Interviewer: The target is archaeal translation initiation factor 1A 1.

Target sequence: MTLADLKKPTSRATPSTEETFTRVRTPRRENNEILATVESLLGANRLRLRCMDGVVRMGRIPGSMKKKTWIREGDVVIVVPWEFQNEKADVIWKYTRPQVDWLERKGYLKG

Starting minibinder: MSAKQRRQWRVYRKYARRIHPIAMYLYRRSSSGRARARILALTDRAVDIVDAIVDALADRPDILDALLQ

This is the structural model for those sequences.
Amino acid sequence: MTLADLKKPTSRATPSTEETFTRVRTPRRENNEILATVESLLGANRLRLRCMDGVVRMGRIPGSMKKKTWIREGDVVIVVPWEFQNEKADVIWKYTRPQVDWLERKGYLKG
Amino acid sequence: MSAKQRRQWRVYRKYARRIHPIAMYLYRRSSSGRARARILALTDRAVDIVDAIVDALADRPDILDALLQ
């Protein structure tokens, strides 16, 4: 037994993807939240969204998110449609890629 | 989303949601397409203003919490 044994894979070779994914946020129906995929960036903090209810909406990125979160085409987000102009929505959450994979495995994206 | 961002979103949602019923009422009672277009444009700007005010309060959780009362 040598000190070289300490350099062997101690990375916990376990699927490290579990520690954050058990708490993947899902849309809350009581808040009228919907999953959506970002189809394109429209500039001025606006997005074209393909929502899971089948409606294409213009999304709005709130100021609390725009400096801390980079939203790109292909990202999955949670949005809240406007009560009066249902074709518009506010973005409230962006998923990481592993979280999107989790959503897909659980059937939330049906895509 | 951090606890700070979540607090800001909740305040924004509370007050921005008050704009939509007012805008809908005015829109439905307007007599011209020009007036309707102005109401929709003003709604977009009002939503942005509420968001900017809430963003300016990002370092004041005491005020944000009071606004959630």
């Amino acid at each position: 037994m040598t000190l070289a044994d300490l350099k062997k894979p101690t990375s916990r070779a376990t699927p490290s993807t579990e520690e954050t994914f058990t708490r993947v946020r899902t849309p809350r129906r009581e808040n009228n939240e919907i999953l959506a995929t970002v189809e394109s960036l429209l500039g001025a903090n606006r997005l074209r969204l393909r929502c899971m209810d089948g409606v294409v909406r213009m999304g709005r990125i709130p100021g609390s998110m725009k400096k801390k979160t980079w939203i790109r085409e292909g990202d999955v987000v949670i949005v809240v449609p406007w009560e009066f102009q249902n074709e518009k929505a506010d973005v409230i959450w962006k998923y990481t890629r592993p979280q999107v994979d989790w959503l897909e495995r659980k059937g939330y994206l049906k895509g | 989303m951090s606890a700070k961002q979540r607090r800001q979103w909740r305040v924004y949602r509370k007050y921005a949601r008050r704009i939509h019923p007012i805008a809908m009422y005015l829109y439905r009672r307007s007599s011209s397409g020009r007036a309707r277009a102005r109401i929709l444009a003003l709604t977009d700007r009002a939503v942005d203003i509420v968001d900017a005010i809430v963003d300016a309060l990002a370092d004041r959780p005491d005020i944000l919490d009071a606004l959630l009362q």

Designer: Every structure and outcome here is computed, not measured.

Interviewer: What happens with the binder swaps R13→K and D51→H?

Designer: They are predicted to destabilize the complex greatly, and no reliable pose emerges. Originally, R13 hydrogen-bonds to the target's N31, while D51 forms a salt bridge with target R60 and a hydrogen bond to the G63 backbone. Histidine lacks that negative charge, though either swap could be responsible.

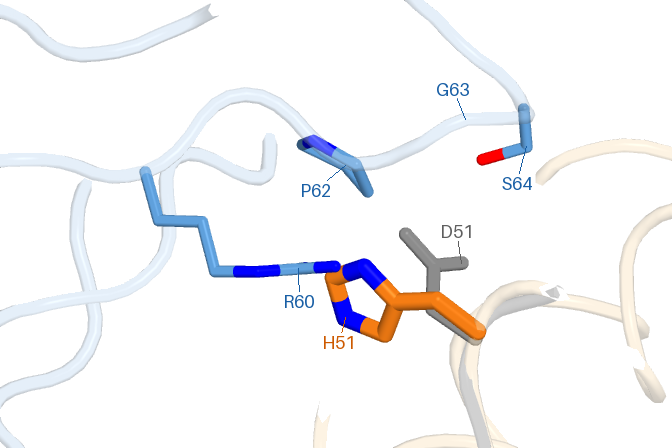
D51→H laid onto the earlier pose near target R60, P62, G63 and S64, with the old side chain gray, the new one orange and target residues blue. Only one of the repeated predictions is pictured each time, with dashes for its possible hydrogen bonds; the text follows the consensus of the predictions, so the two can differ.

Interviewer: What about Q5→E and H20→F, both in helix 1?

Designer: That is a predicted gain, and both enter the running best. H20 rests against only the target's W82, whereas F20 spreads across W82, E83 and F84. E5 gives up a hydrogen bond to the target's S64 backbone and just grazes S64 and K68. The more hydrophobic ring is the likelier contributor, but it is not isolated.

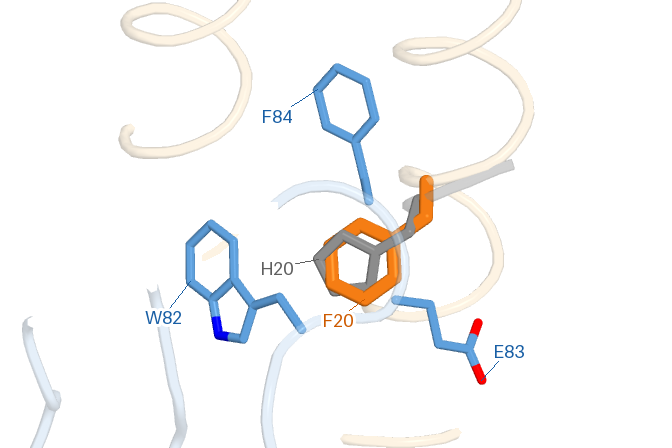
H20→F beside target W82, E83 and F84.

Interviewer: And Q8→M with D44→I?

Designer: A large predicted loss, with no dependable pose. In the running best, Q8 lies against the target's S64 and D44 forms a salt bridge with its K88. Isoleucine cannot pair with that lysine, which may be part of the cost.

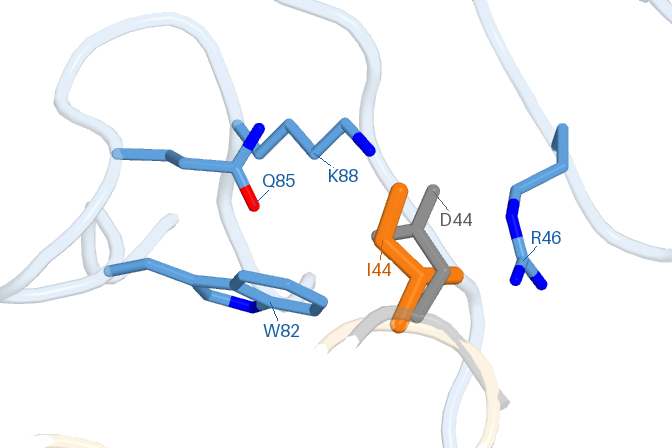
D44→I on the earlier pose, near target R46, W82, Q85 and K88.

Interviewer: How do Y27→F and L40→F fare?

Designer: They are predicted to destabilize the complex. Position 27 still touches the target's F84, and position 40 its F84 and Q85, so the contacts don't explain the loss.

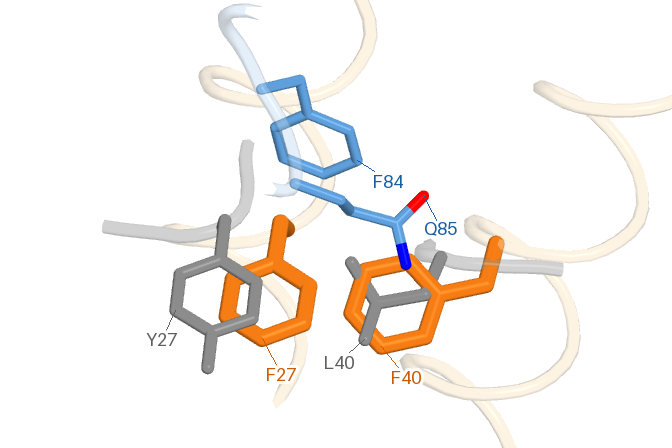
L40→F and Y27→F beside target F84 and Q85.

Interviewer: Suppose the swaps are E5→Q and L40→K.

Designer: The predicted loss is large, and the binder's placement becomes uncertain. E5 only brushes the target, but L40 sits against its F84 and Q85. Putting a charge in place of that hydrophobic contact is the more plausible problem.

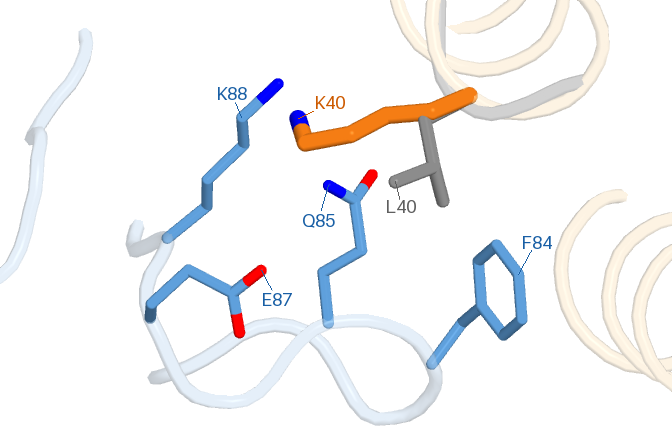
L40→K on the earlier pose, near target F84, Q85, E87 and K88.

Interviewer: What does A16→Q with I63→V do?

Designer: It is predicted to stabilize the complex greatly, and becomes the running best. A16 has no steady contact, while the longer, polar Q16 hydrogen-bonds to the target's D90. Binder position 63, in helix 3, has no steady contact either way. E5 also settles against target K68. The new hydrogen bond is an appealing explanation, although the swaps come together.

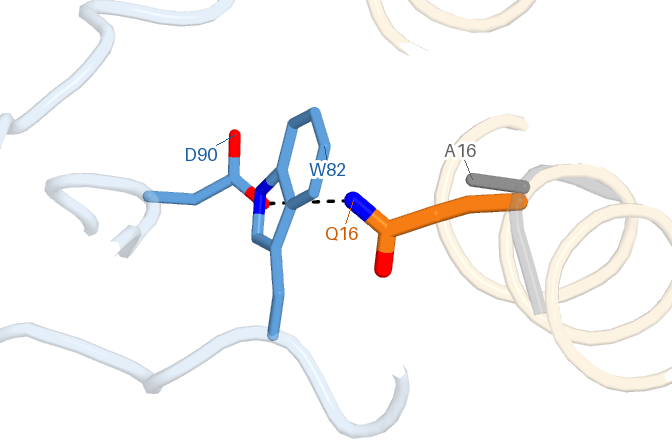
A16→Q beside target W82 and D90.

Interviewer: How about G33→P and L40→I in helix 2?

Designer: This step brings a large predicted loss. Position 33 makes no lasting contact as either residue. I40 keeps the target's F84 but loses Q85, and binder R17 stops packing against target E83, though binder D44 gains a salt bridge to R46. Isoleucine's shape may fit less well, or proline may disturb the helix.

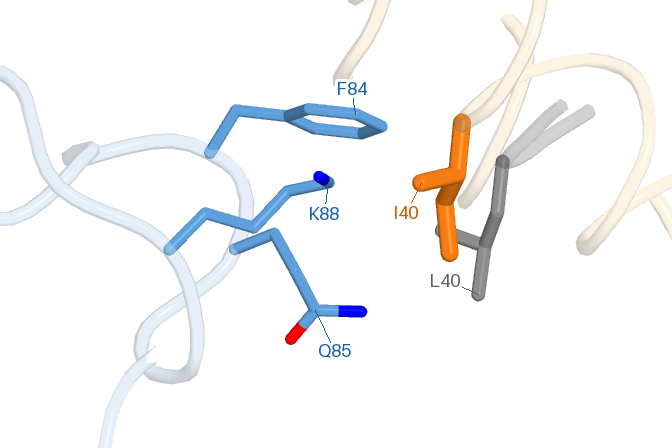
L40→I beside target F84, Q85 and K88.

Interviewer: And R17→Q with V47→F?

Designer: The pair is predicted to destabilize the complex sharply, leaving no trustworthy pose. R17 forms a salt bridge with the target's E83, which neutral glutamine cannot do. V47 nestles against target R60 and W82, where a ring may be too bulky.

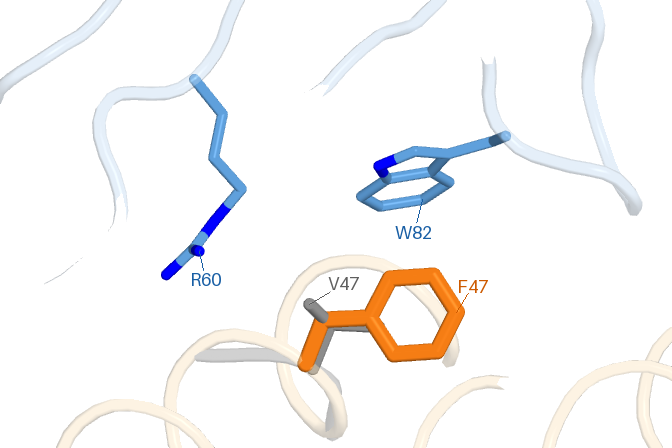
V47→F on the earlier pose, near target R60 and W82.

Interviewer: What comes of E5→K and D51→S?

Designer: A large predicted loss. E5's salt bridge with the target's K68 gives way to two positive charges close together, with K5 resting on target S64. S51 hydrogen-bonds to target R60, but lacks the aspartate's salt bridge and its contacts with P62 and G63. Both swaps undo a charge pair, so both may contribute.

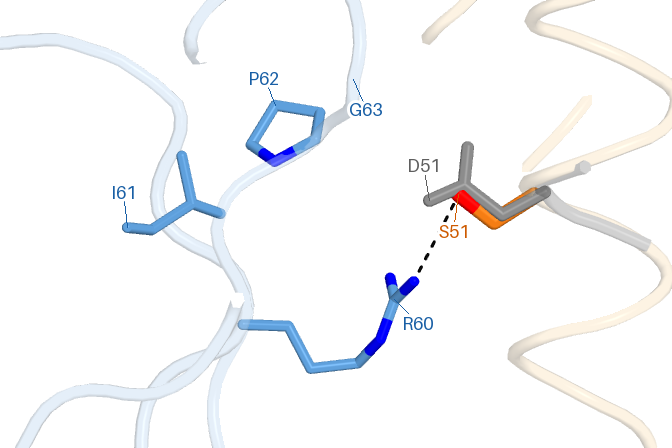
D51→S beside target R60, I61, P62 and G63.

Interviewer: What if D51→S comes with R13→Y?

Designer: The predicted loss is again large, this time without a credible pose. In the running best, R13 pairs with the target's E83 and D51 with its R60. Neither replacement is charged, so neither salt bridge can form.

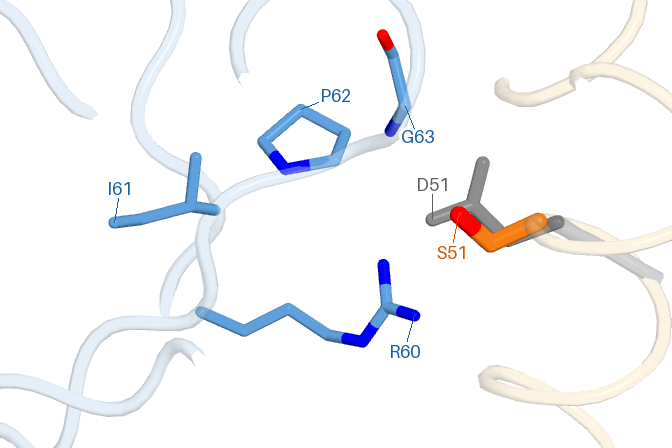
D51→S on the earlier pose, near target R60, I61, P62 and G63.

Interviewer: Take Y12→N and F20→V.

Designer: Together they are predicted to destabilize the complex severely, and the pose is unresolved. Y12 hydrogen-bonds to the target's R60 and D90, and F20 covers its W82, E83 and F84. The smaller replacements probably cannot span those distances.

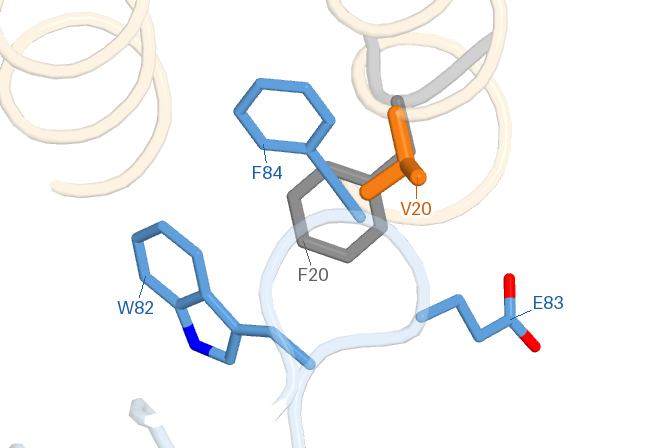
F20→V on the earlier pose, near target W82, E83 and F84.

Interviewer: How does E5→Q do alongside Q16→K?

Designer: The prediction is essentially unchanged, so the running best stays. Q5 trades the salt bridge with target K68 for a hydrogen bond to the S64 backbone, while K16 forms a salt bridge with target D90. Binder Y12 picks up target P62, and binder R13 loses its bridge to E83. These changes may cancel. Since glutamine is tolerated at position 5 here, L40→K looks more suspect in the earlier step.

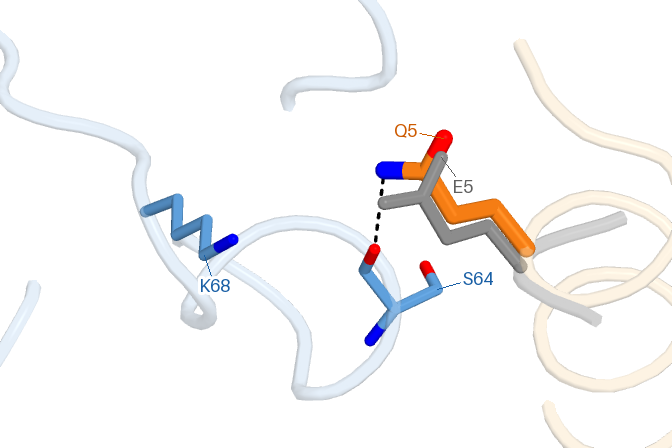
E5→Q beside target S64 and K68.

Interviewer: And A23→N with I39→F?

Designer: There is a large predicted loss and no convincing pose. A23 sits against the target's F84, where a bigger, polar side chain may fit poorly. I39 has no steady target contact, so any effect there could act through the binder's fold.

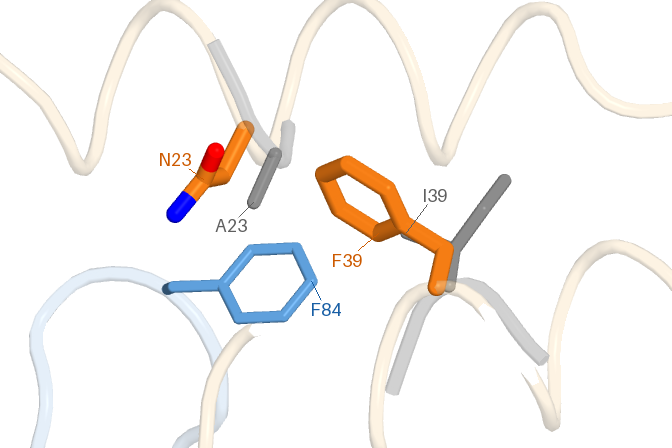
A23→N and I39→F on the earlier pose, near target F84.

Interviewer: What about R13→N and V47→L?

Designer: They are predicted to destabilize the complex substantially. N13 loses the salt bridge to target E83, while L47 still touches target R60 and W82. Helix 2 gains contacts with target W82 and R46, but binder M1, Q8 and W9 lose theirs with target I92, S64 and D90, respectively. That suggests the binder shifts at helix 1's expense.

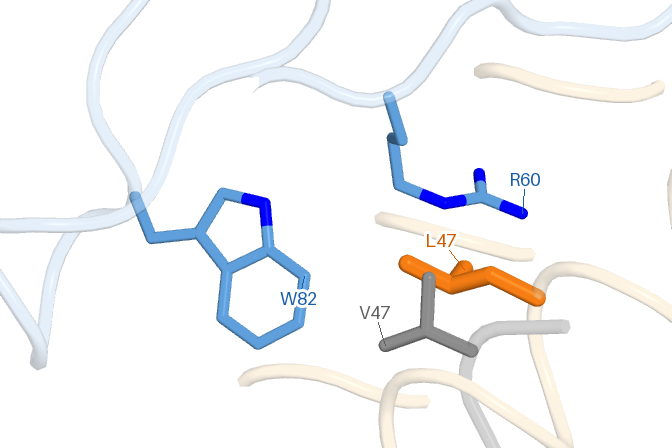
V47→L beside target R60 and W82.

Interviewer: What follows from Y12→K and F20→Y?

Designer: A large predicted loss, with the binder's position left in doubt. Lysine removes the ring that lies against target D90 and could bring a positive charge near target R60. Tyrosine adds a hydroxyl by the target's W82 and F84. Their effects can't be separated.

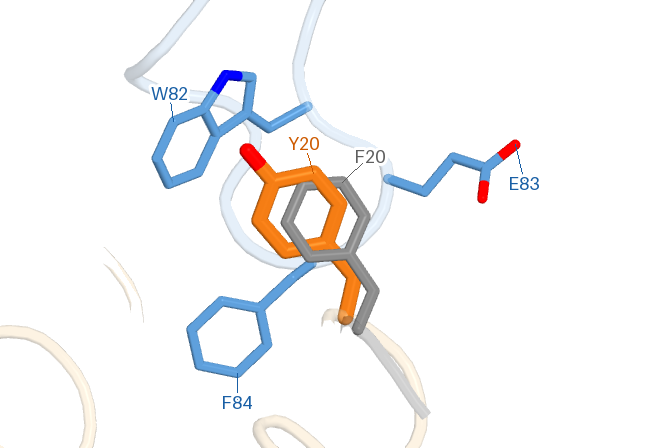
F20→Y on the earlier pose, near target W82, E83 and F84.

Interviewer: And F20→Y with R13→Q?

Designer: This too is predicted to destabilize the complex greatly. Y20 keeps the target's E83 and F84 but loses W82. Q13 gives up the E83 salt bridge and merely skims target V80. Binder Q8, W9 and Y12 each lose a contact as well, so either swap may be unseating helix 1.

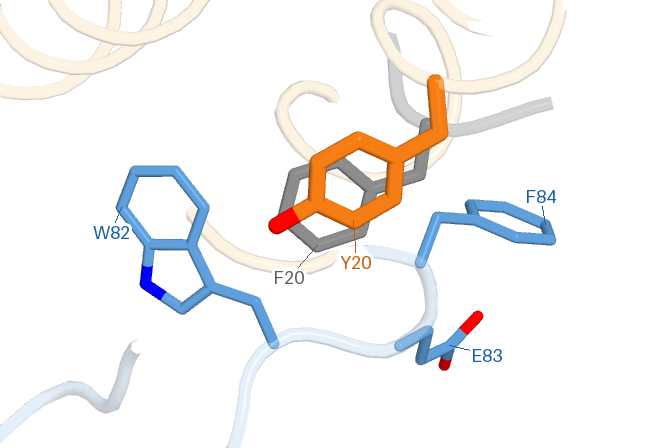
F20→Y beside target W82, E83 and F84.

Interviewer: How do Q8→R and Q16→V turn out?

Designer: The predicted loss is large. R8 still lies against the target's S64, but short, nonpolar V16 cannot hydrogen-bond to its D90, and binder E5 parts from target K68. This fits a need for a polar partner for D90, though R8 may share the cost.

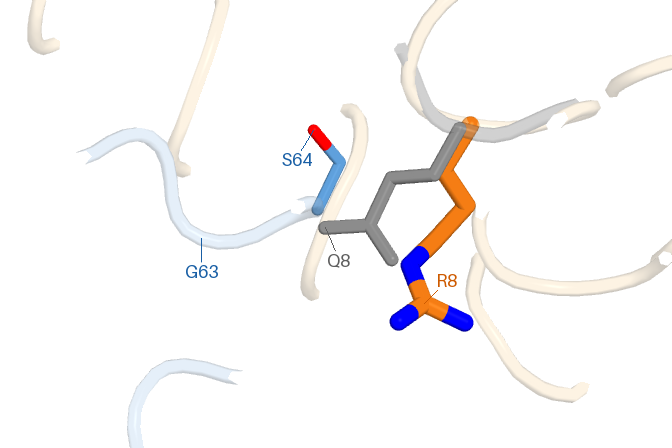
Q8→R beside target G63 and S64.

Interviewer: What about E5→S and Q16→W?

Designer: They give a large predicted loss and no settled pose. Serine cannot keep the salt bridge to target K68, and tryptophan may crowd the space where Q16 reaches target D90.

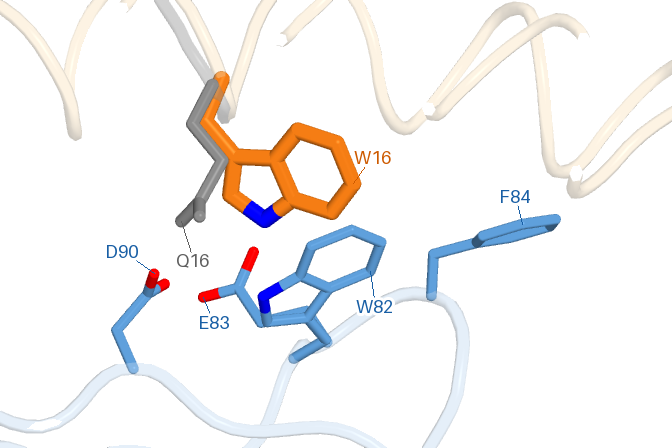
Q16→W on the earlier pose, near target W82, E83, F84 and D90.

Interviewer: Which design is best overall?

Designer: The one carrying Q5→E, H20→F, A16→Q and I63→V. It is a large predicted gain over the start, with a confidently modelled interface.

Its sequence: MSAKERRQWRVYRKYQRRIFPIAMYLYRRSSSGRARARILALTDRAVDIVDAIVDALADRPDVLDALLQ

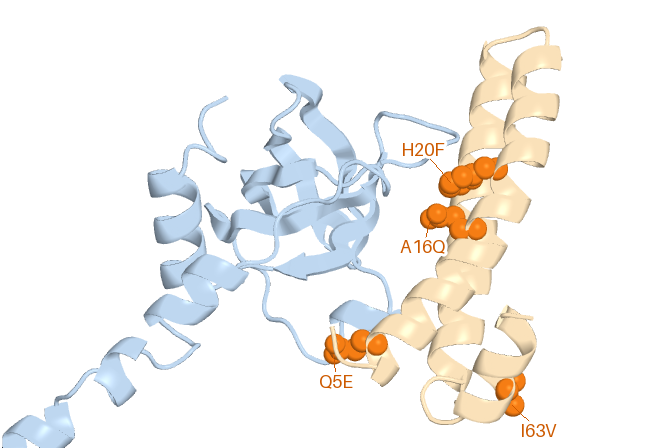
The final complex, with the target pale blue, the binder pale orange and side chains that differ from the start as orange spheres.

Interviewer: So what does this target want from a binder?

Designer: The predictions favor hydrophobic cover for the target's W82 and F84 loop, from binder F20, A23, M24, Y27, L40 and V47, while binder W9 covers target P62, V80 and I92.

Around that, they favor matched charges. Binder D44, D48 and D51 meet the target's K88, R46 and R60, and binder R13 and R17 meet its E83. Target D90 suits binder Y12 and a long polar side chain at 16, either glutamine or lysine. Position 5 can take glutamate or glutamine.

They disfavor removing the charges at binder positions 13, 17, 44 and 51, shrinking the rings at 12 and 20, enlarging 23 or 47, and replacing L40. Even similar residues, such as tyrosine at 20, appear in predicted losses. Because every step pairs two swaps, these position-by-position preferences remain inferences.